Substitutions in a nanobody against a Microvirga ossetica monooxygenase

The target is an antibiotic biosynthesis monooxygenase from Microvirga ossetica, possibly a single domain of it. Its site combines a helical surface with nearby strands and loops. The binder is a 119-residue nanobody, and both chains are numbered sequentially, without an antibody numbering scheme. Every structure and every effect on binding here comes from computation rather than measurement.

Target sequence: MYSAMALHVGLVQLGGASMAMAQDGPGKGYAQVPNGAISIVAEVRAKSGKEAELRDVTLPLVQLVRGDPKNLVYFLQENRETPGHFIFYEIFPTQADFEAHNAMPYVQEWFARLPALADGGVKVMRMEVLPGLGK

Starting binder: EVQLVESGGGVVQPGGSLRLSCAASGSDLRPLIMAWYRQAPGKQRELVALITSAGTIKSADSVKGRFTISRVNAKDTVYLQMNSLRPEDTALYYCYMLAIRDGRLNVYWGQGTLVTVSS

Modelled complex:
Amino acid sequence: MYSAMALHVGLVQLGGASMAMAQDGPGKGYAQVPNGAISIVAEVRAKSGKEAELRDVTLPLVQLVRGDPKNLVYFLQENRETPGHFIFYEIFPTQADFEAHNAMPYVQEWFARLPALADGGVKVMRMEVLPGLGK
Amino acid sequence: EVQLVESGGGVVQPGGSLRLSCAASGSDLRPLIMAWYRQAPGKQRELVALITSAGTIKSADSVKGRFTISRVNAKDTVYLQMNSLRPEDTALYYCYMLAIRDGRLNVYWGQGTLVTVSS
């Protein structure tokens, strides 16, 4: 009677841990984004003389938003040639997850500060993440 | 021009009920979040309840079980049914909206409607 326990355990555990499923290969970060996820490209522009202050009140969002388990990607970017010109690149699984993100107290507080610091609110484009090859 | 118009405030005895309403007007509005905030004298403005266009609701702990937020998306209108009112609910109640208009996401506030709970 062959005991498959050693092979069974080894295959199951080794197979289950094989190659750390989220690892290896080109574009590793892309494999974690589901088809049809909502991507947000958001633009905000500091008022003249408010560039550093806008940056300072906005930077804390990065850690707070990335702590939301529904946030898949969050990059706050500042234009290298235009201080105070920011682009947010954000991905959430669904429109509802994006709306819930905007309901968080720290996002609400940021929006409350914005009229004093930025011109024209936040310009937004809501995008769908299209499927990549190999899916 | 975007405007938020609140109604339904007033004076009520403890244990009573009121229903607040807020209608948004403006061309090309896409409301994401509608909410009620309140500010009692000498206190900071605080969130009472919010509702997303998908129907997700969040409420302050102090009002859970007593206040119910709802919205009618086709009318850009949010409601707050306030039951079992207490003296500590006395405040100026503000409508809040986070909305896209002309490709821009902005916050809009109403002027407020006063709720007074007293014997």

At the start, the binder's CDR2 hydrogen-bonds to the target's helical E99, while CDR3 covers target F111 and pairs backbone to backbone with target V122 and V124. Each trial modifies the best design so far, the baseline, and is compared with it.

Trial 1 is R104→E in CDR3. Introducing it leaves the binder's predicted affinity about the same, and the baseline stays. Both side chains pack against target K123, and a hydrogen bond moves from the backbone of target G120 to that of G121. Reversing the charge beside a lysine gains nothing, suggesting that charge matters little here.

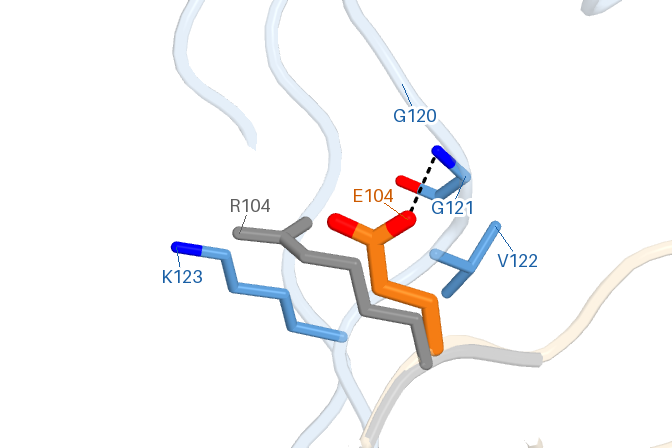
R104→E beside target G120 to K123, with the old side chain gray, the new one orange and target residues blue. Each close-up shows one of several predicted models, with close polar atoms joined by dashes; some don't hold up in repeat predictions, and the text doesn't count them.

Trial 2 is R104→Y. Predicted binding after this substitution is stronger, and it enters the baseline. The hydrogen bond to target G120 goes, but tyrosine lies against target G121, V122 and K123. A broad ring probably covers this stretch better than a flexible chain.

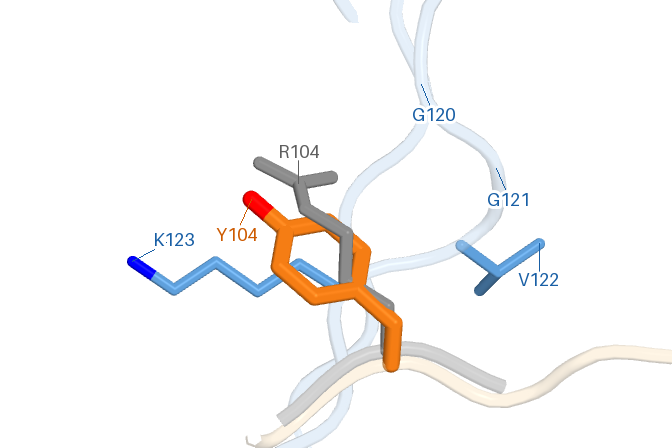
R104→Y with target G120, G121, V122 and K123.

Trial 3 is L105→R in CDR3. With it in place, the modelled binder falls far short of the baseline. Leucine packs on target F111 and V124 and shares a backbone hydrogen bond with V122, whereas the arginine variant cannot be placed reliably. Burying a charge among these nonpolar residues is likely costly.

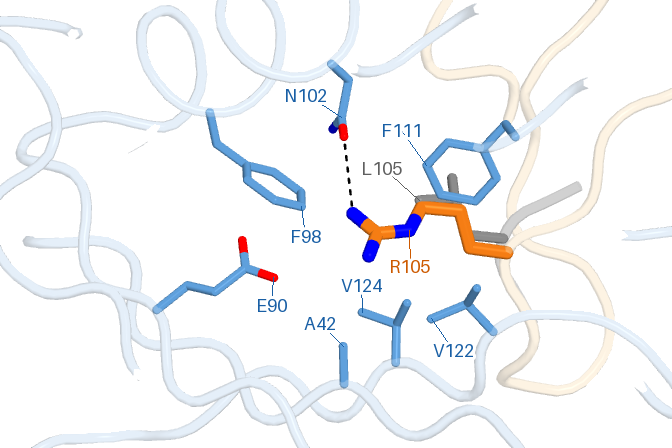
L105→R among target residues including F98, F111, V122 and V124.

Trial 4 is Y104→A. According to the prediction, it makes the binder much worse at holding the target. No dependable complex emerges. Arginine, glutamate and tyrosine all reach target K123, so alanine may simply be too short to supply that packing.

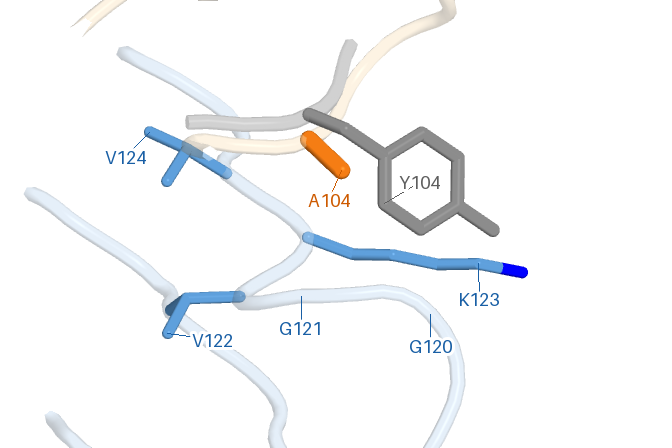
Y104→A alongside target G120 to V124.

Trial 5 is A54→S in CDR2. It seems favorable to predicted binding and is carried forward. Serine keeps alanine's contact with target A96 and its backbone hydrogen bond to target E99, and adds a hydroxyl bond to the same glutamate. This small donor apparently suits the carboxylate, even though binder S53 loses its backbone bond to it.

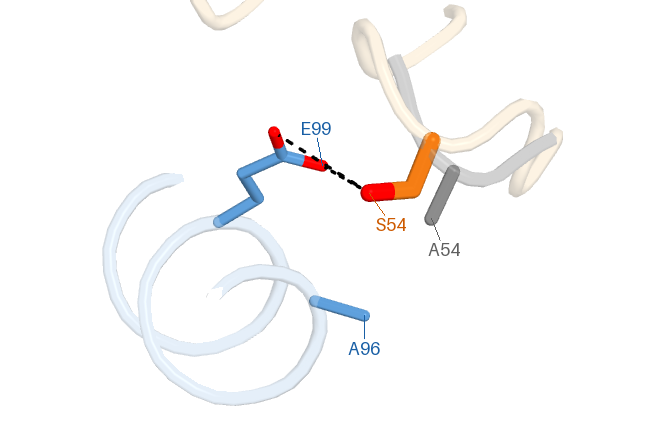
A54→S next to target A96 and E99.

Trial 6 is L98→F in CDR3. Judged against the baseline, it diminishes computed binding and is dropped. Both residues pack on target N102 and F111. Elsewhere, the hydrogen bond to target Q108 passes from binder Y37 to Y96, binder S53 regains its backbone bond, and binder R30 presses against the like-charged target R126. These changes do not clearly explain the loss.

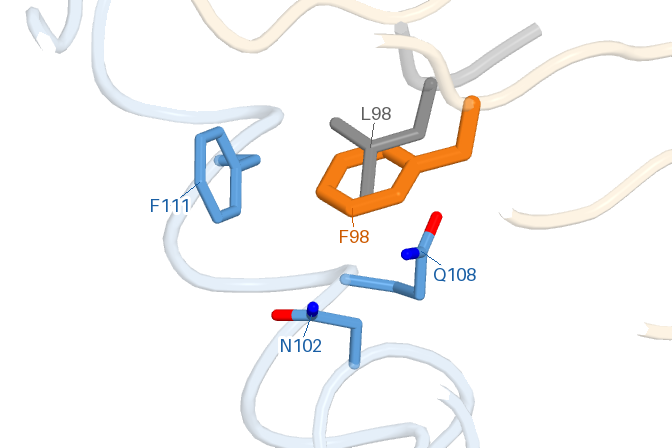
L98→F with target N102, Q108 and F111.

Trial 7 is Y96→A, at the base of CDR3. Introducing it lowers predicted affinity. Tyrosine only grazes target Q108, and alanine makes no lasting contact. So small a difference hardly accounts for the result, although the ring might help support the binder's own loop.

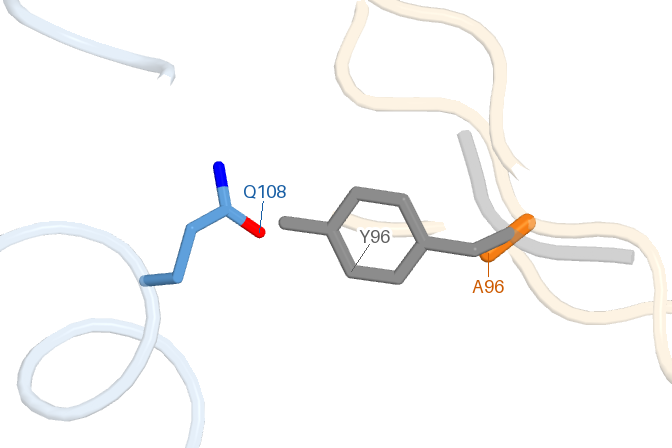
Y96→A near target Q108.

Trial 8 is L105→Y. Modelled binding is stronger afterward, and the variant becomes the baseline. Tyrosine keeps the packing on target F111 and V124 and the backbone bond to V122, plausibly filling this nonpolar patch more fully. The binder also shifts: its I33 moves from target A103 to Q108, its framework Y37 reaches the target's Q108 backbone and A112, and its R30 leaves target R126. The gain may come partly from this repositioning.

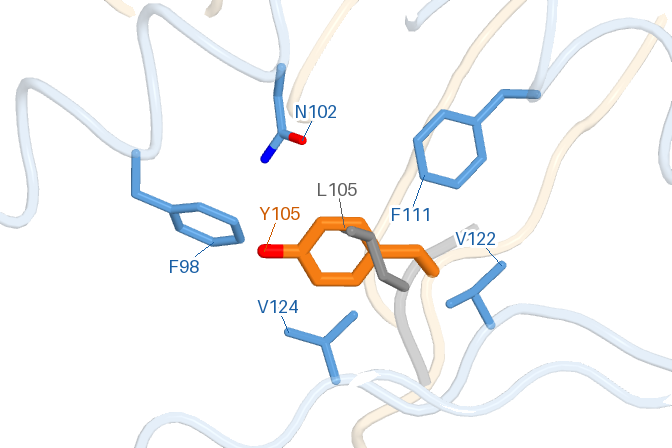
L105→Y among target F98, N102, F111, V122 and V124.

Trial 9 combines I33→V in CDR1 with L50→W in CDR2. With both in place, the binder is predicted to underperform the baseline. Valine touches target A103 instead of Q108. Tryptophan trades leucine's packing on both for a bond to the A103 backbone and contact with target P105. Despite new contacts from CDR3, binder Y37 loses its hold on target Q108 and A112, perhaps because the bulky ring displaces this side of the interface. Neither substitution is tested alone.

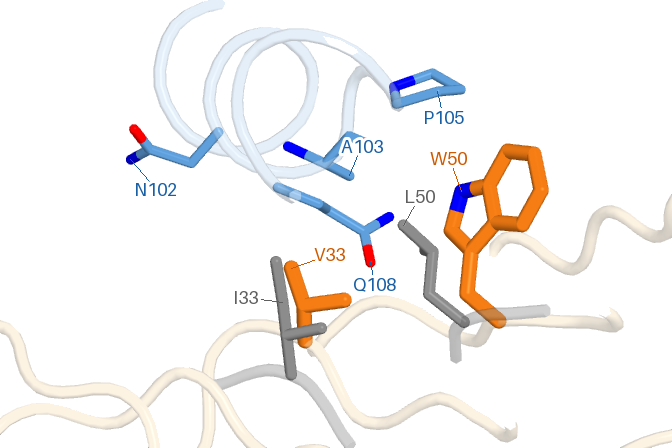
I33→V and L50→W with target N102, A103, P105 and Q108.

Trial 10 is L98→A. The prediction makes this binder far worse at holding the target, with no trustworthy placement. Leucine rests on target F111, and shortening it to a methyl group probably leaves a gap over that ring.

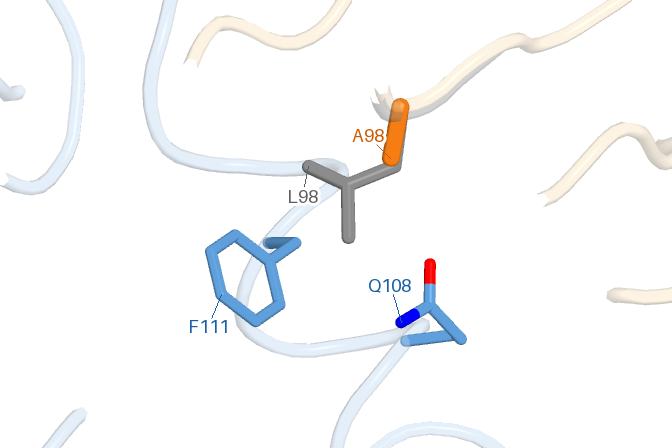
L98→A near target Q108 and F111, with the variant laid onto the baseline's pose.

Trial 11 is G103→N in CDR3. It seems inconsequential for predicted binding and is not kept. Either residue hydrogen-bonds backbone to backbone with target V124, an interaction that needs no particular side chain.

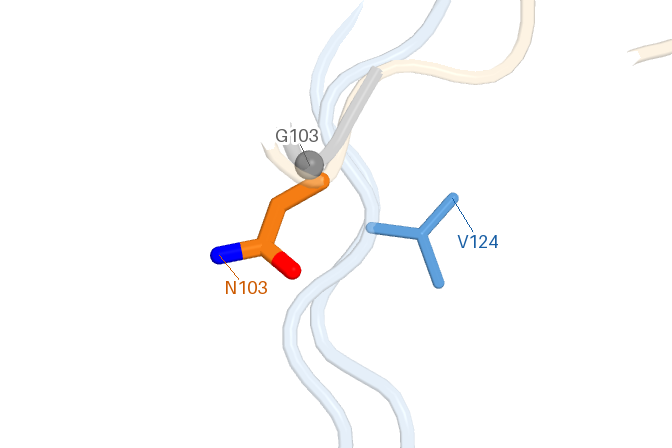
G103→N beside target V124.

Trial 12 combines T52→S in CDR2 with L98→R. Against the baseline, the pair greatly diminishes computed binding. Serine gives up threonine's faint contact with target A103. Arginine still packs on target F111 and bonds to target Q108 and the N102 backbone, while binder I33 leaves Q108 and binder Y37 leaves A112. Those bonds may not repay the burial of a charge, though the two substitutions cannot be separated.

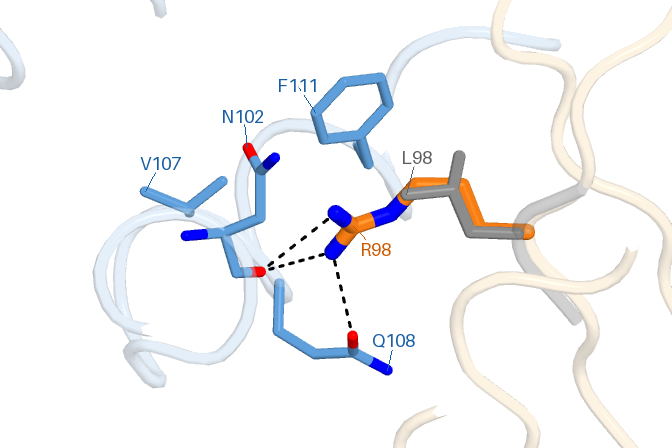
L98→R with target N102, V107, Q108 and F111.

Trial 13 combines I33→L with L98→A. Introducing them sharply lowers predicted affinity. In the baseline these positions pack on target Q108 and F111 respectively, but the variant finds no convincing binding mode. L98→A does as much alone, so little can be learned about I33→L.

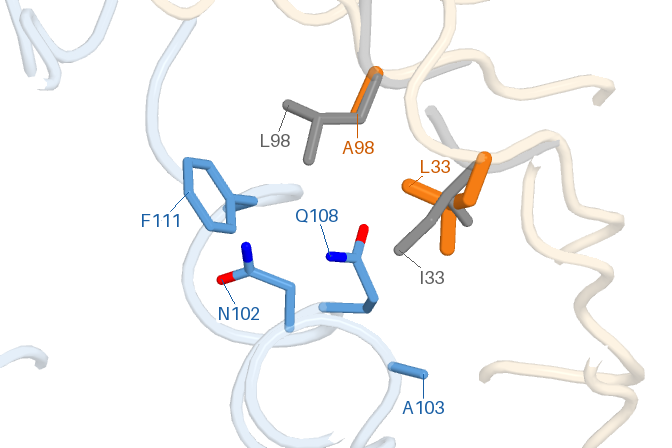
I33→L and L98→A near target N102, A103, Q108 and F111, with the variant laid onto the baseline's pose.

Trial 14 is Y105→E. Predicted binding after it is far weaker. Glutamate keeps the backbone bond to target V122 and the contact with V124, and forms a salt bridge with target R126. However, it abandons target F111, and binder Y104 slips off target G121. As with arginine here, a charged group seems a poor replacement for nonpolar packing.

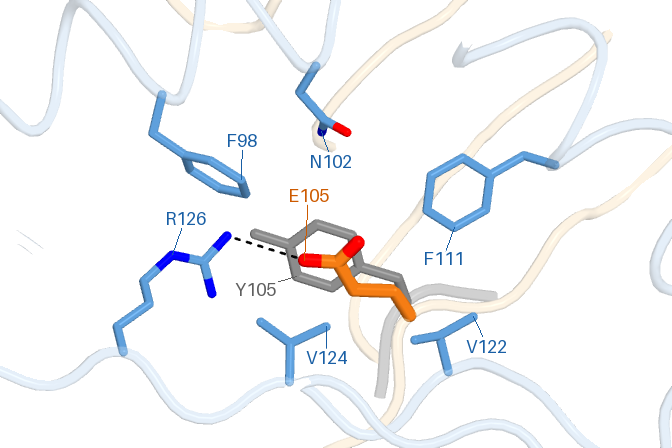
Y105→E among target residues including F111, V122, V124 and R126.

Trial 15 combines L32→E in CDR1 with D102→G in CDR3. With these in place, the modelled binder trails the baseline by a wide margin. Neither original residue contacts the target steadily, nor does the glycine. Glutamate bonds to target Q95 but sits near the like-charged E99, and binder R30 returns toward target R126. Repulsion, a looser CDR3 or both could be responsible.

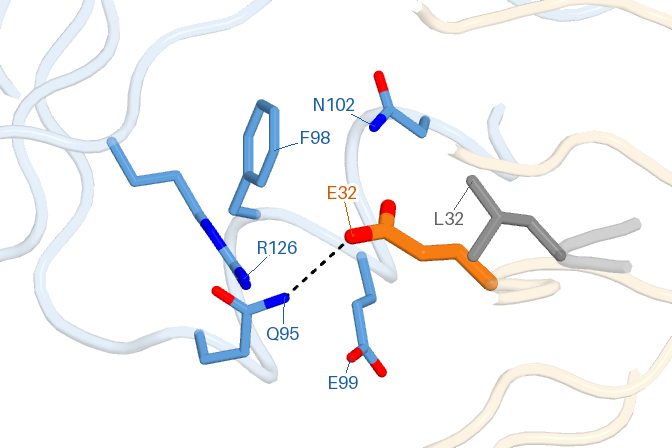
L32→E with target Q95, F98, E99, N102 and R126.

Trial 16 combines Y96→Q with Y105→I. According to the prediction, the binder holds the target much less well. Glutamine keeps the hydrogen bond that Y96 now makes to target Q108, but not its packing on Q108 and A112. Isoleucine retains the contacts with target F111, V122 and V124, yet the binder shifts, undoing the I33 and Y37 contacts gained in trial 8. Losing either ring could contribute.

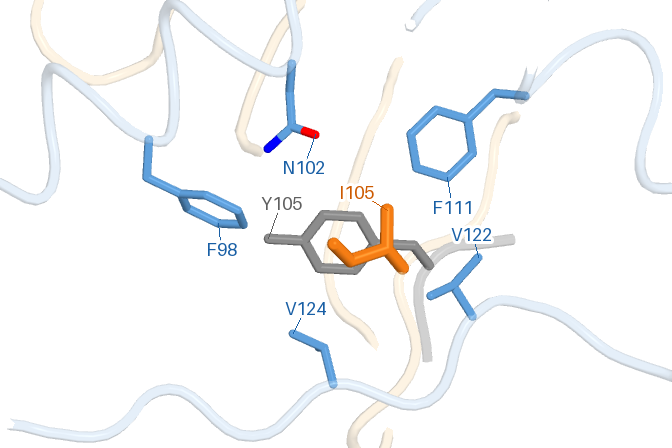
Y105→I among target F98, N102, F111, V122 and V124.

Trial 17 combines L98→F with V107→M in CDR3. Together they seem favorable to predicted binding and enter the baseline. Phenylalanine adds target N102 to leucine's contact with F111, while methionine keeps valine's contact with F111 and exchanges target P115 for A112. The binder shifts, bringing its L32 onto target F98 and its R30 near target R126, while its Y37 leaves A112. L98→F alone lowered predicted binding in trial 6, so its value may depend on the methionine, on binder Y105, or on both.

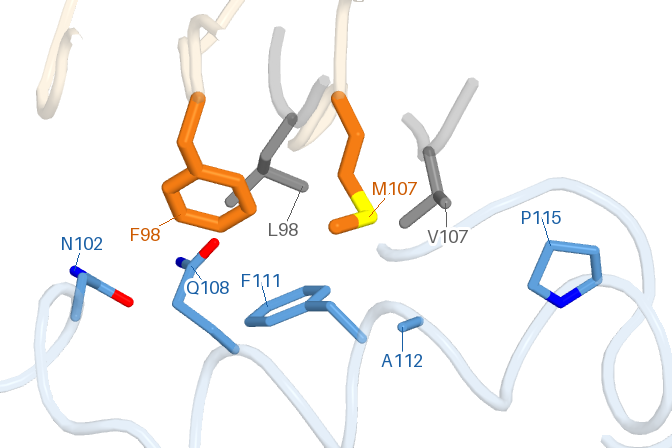
L98→F and V107→M with target N102, Q108, F111, A112 and P115.

The best design overall carries A54→S, L98→F, R104→Y, L105→Y and V107→M. Its interface is modelled with confidence, and it is predicted to bind far better than the starting binder.

Final binder: EVQLVESGGGVVQPGGSLRLSCAASGSDLRPLIMAWYRQAPGKQRELVALITSSGTIKSADSVKGRFTISRVNAKDTVYLQMNSLRPEDTALYYCYMFAIRDGYYNMYWGQGTLVTVSS

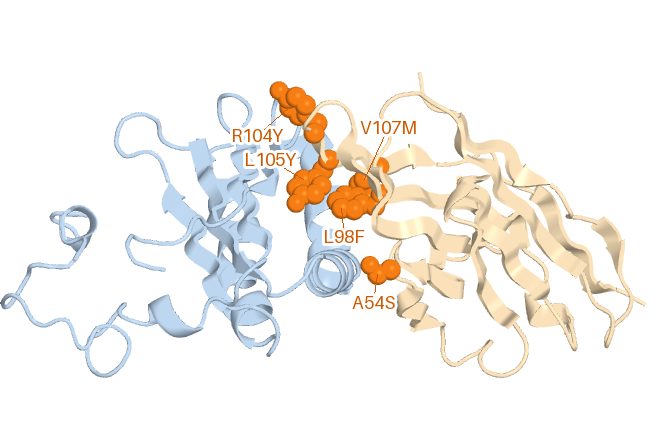
The final complex, with the target pale blue, the binder pale orange and side chains that differ from the start as orange spheres.

The predictions favor a binder that surrounds target F111 with substantial, uncharged side chains at positions 98, 105 and 107. Tyrosine does best at 105, where it finally touches target F98, F111, V122 and V124. Position 98 takes leucine, or phenylalanine in the company of binder Y105 and M107. Backbone bonds from binder 103 and 105 to target V124 and V122 hold the edge of CDR3, with a tyrosine at 104 lying along target K123. On the helical side, the predictions favor serine at binder 54 for target E99 and tyrosine at binder 96 near target Q108.

They disfavor alanine at binder 96, 98 or 104 and either charge at 105, even when it brings a salt bridge. Arginine at binder 98, glutamate at 32 and tryptophan at 50 are also suspect, though each appears only alongside another substitution.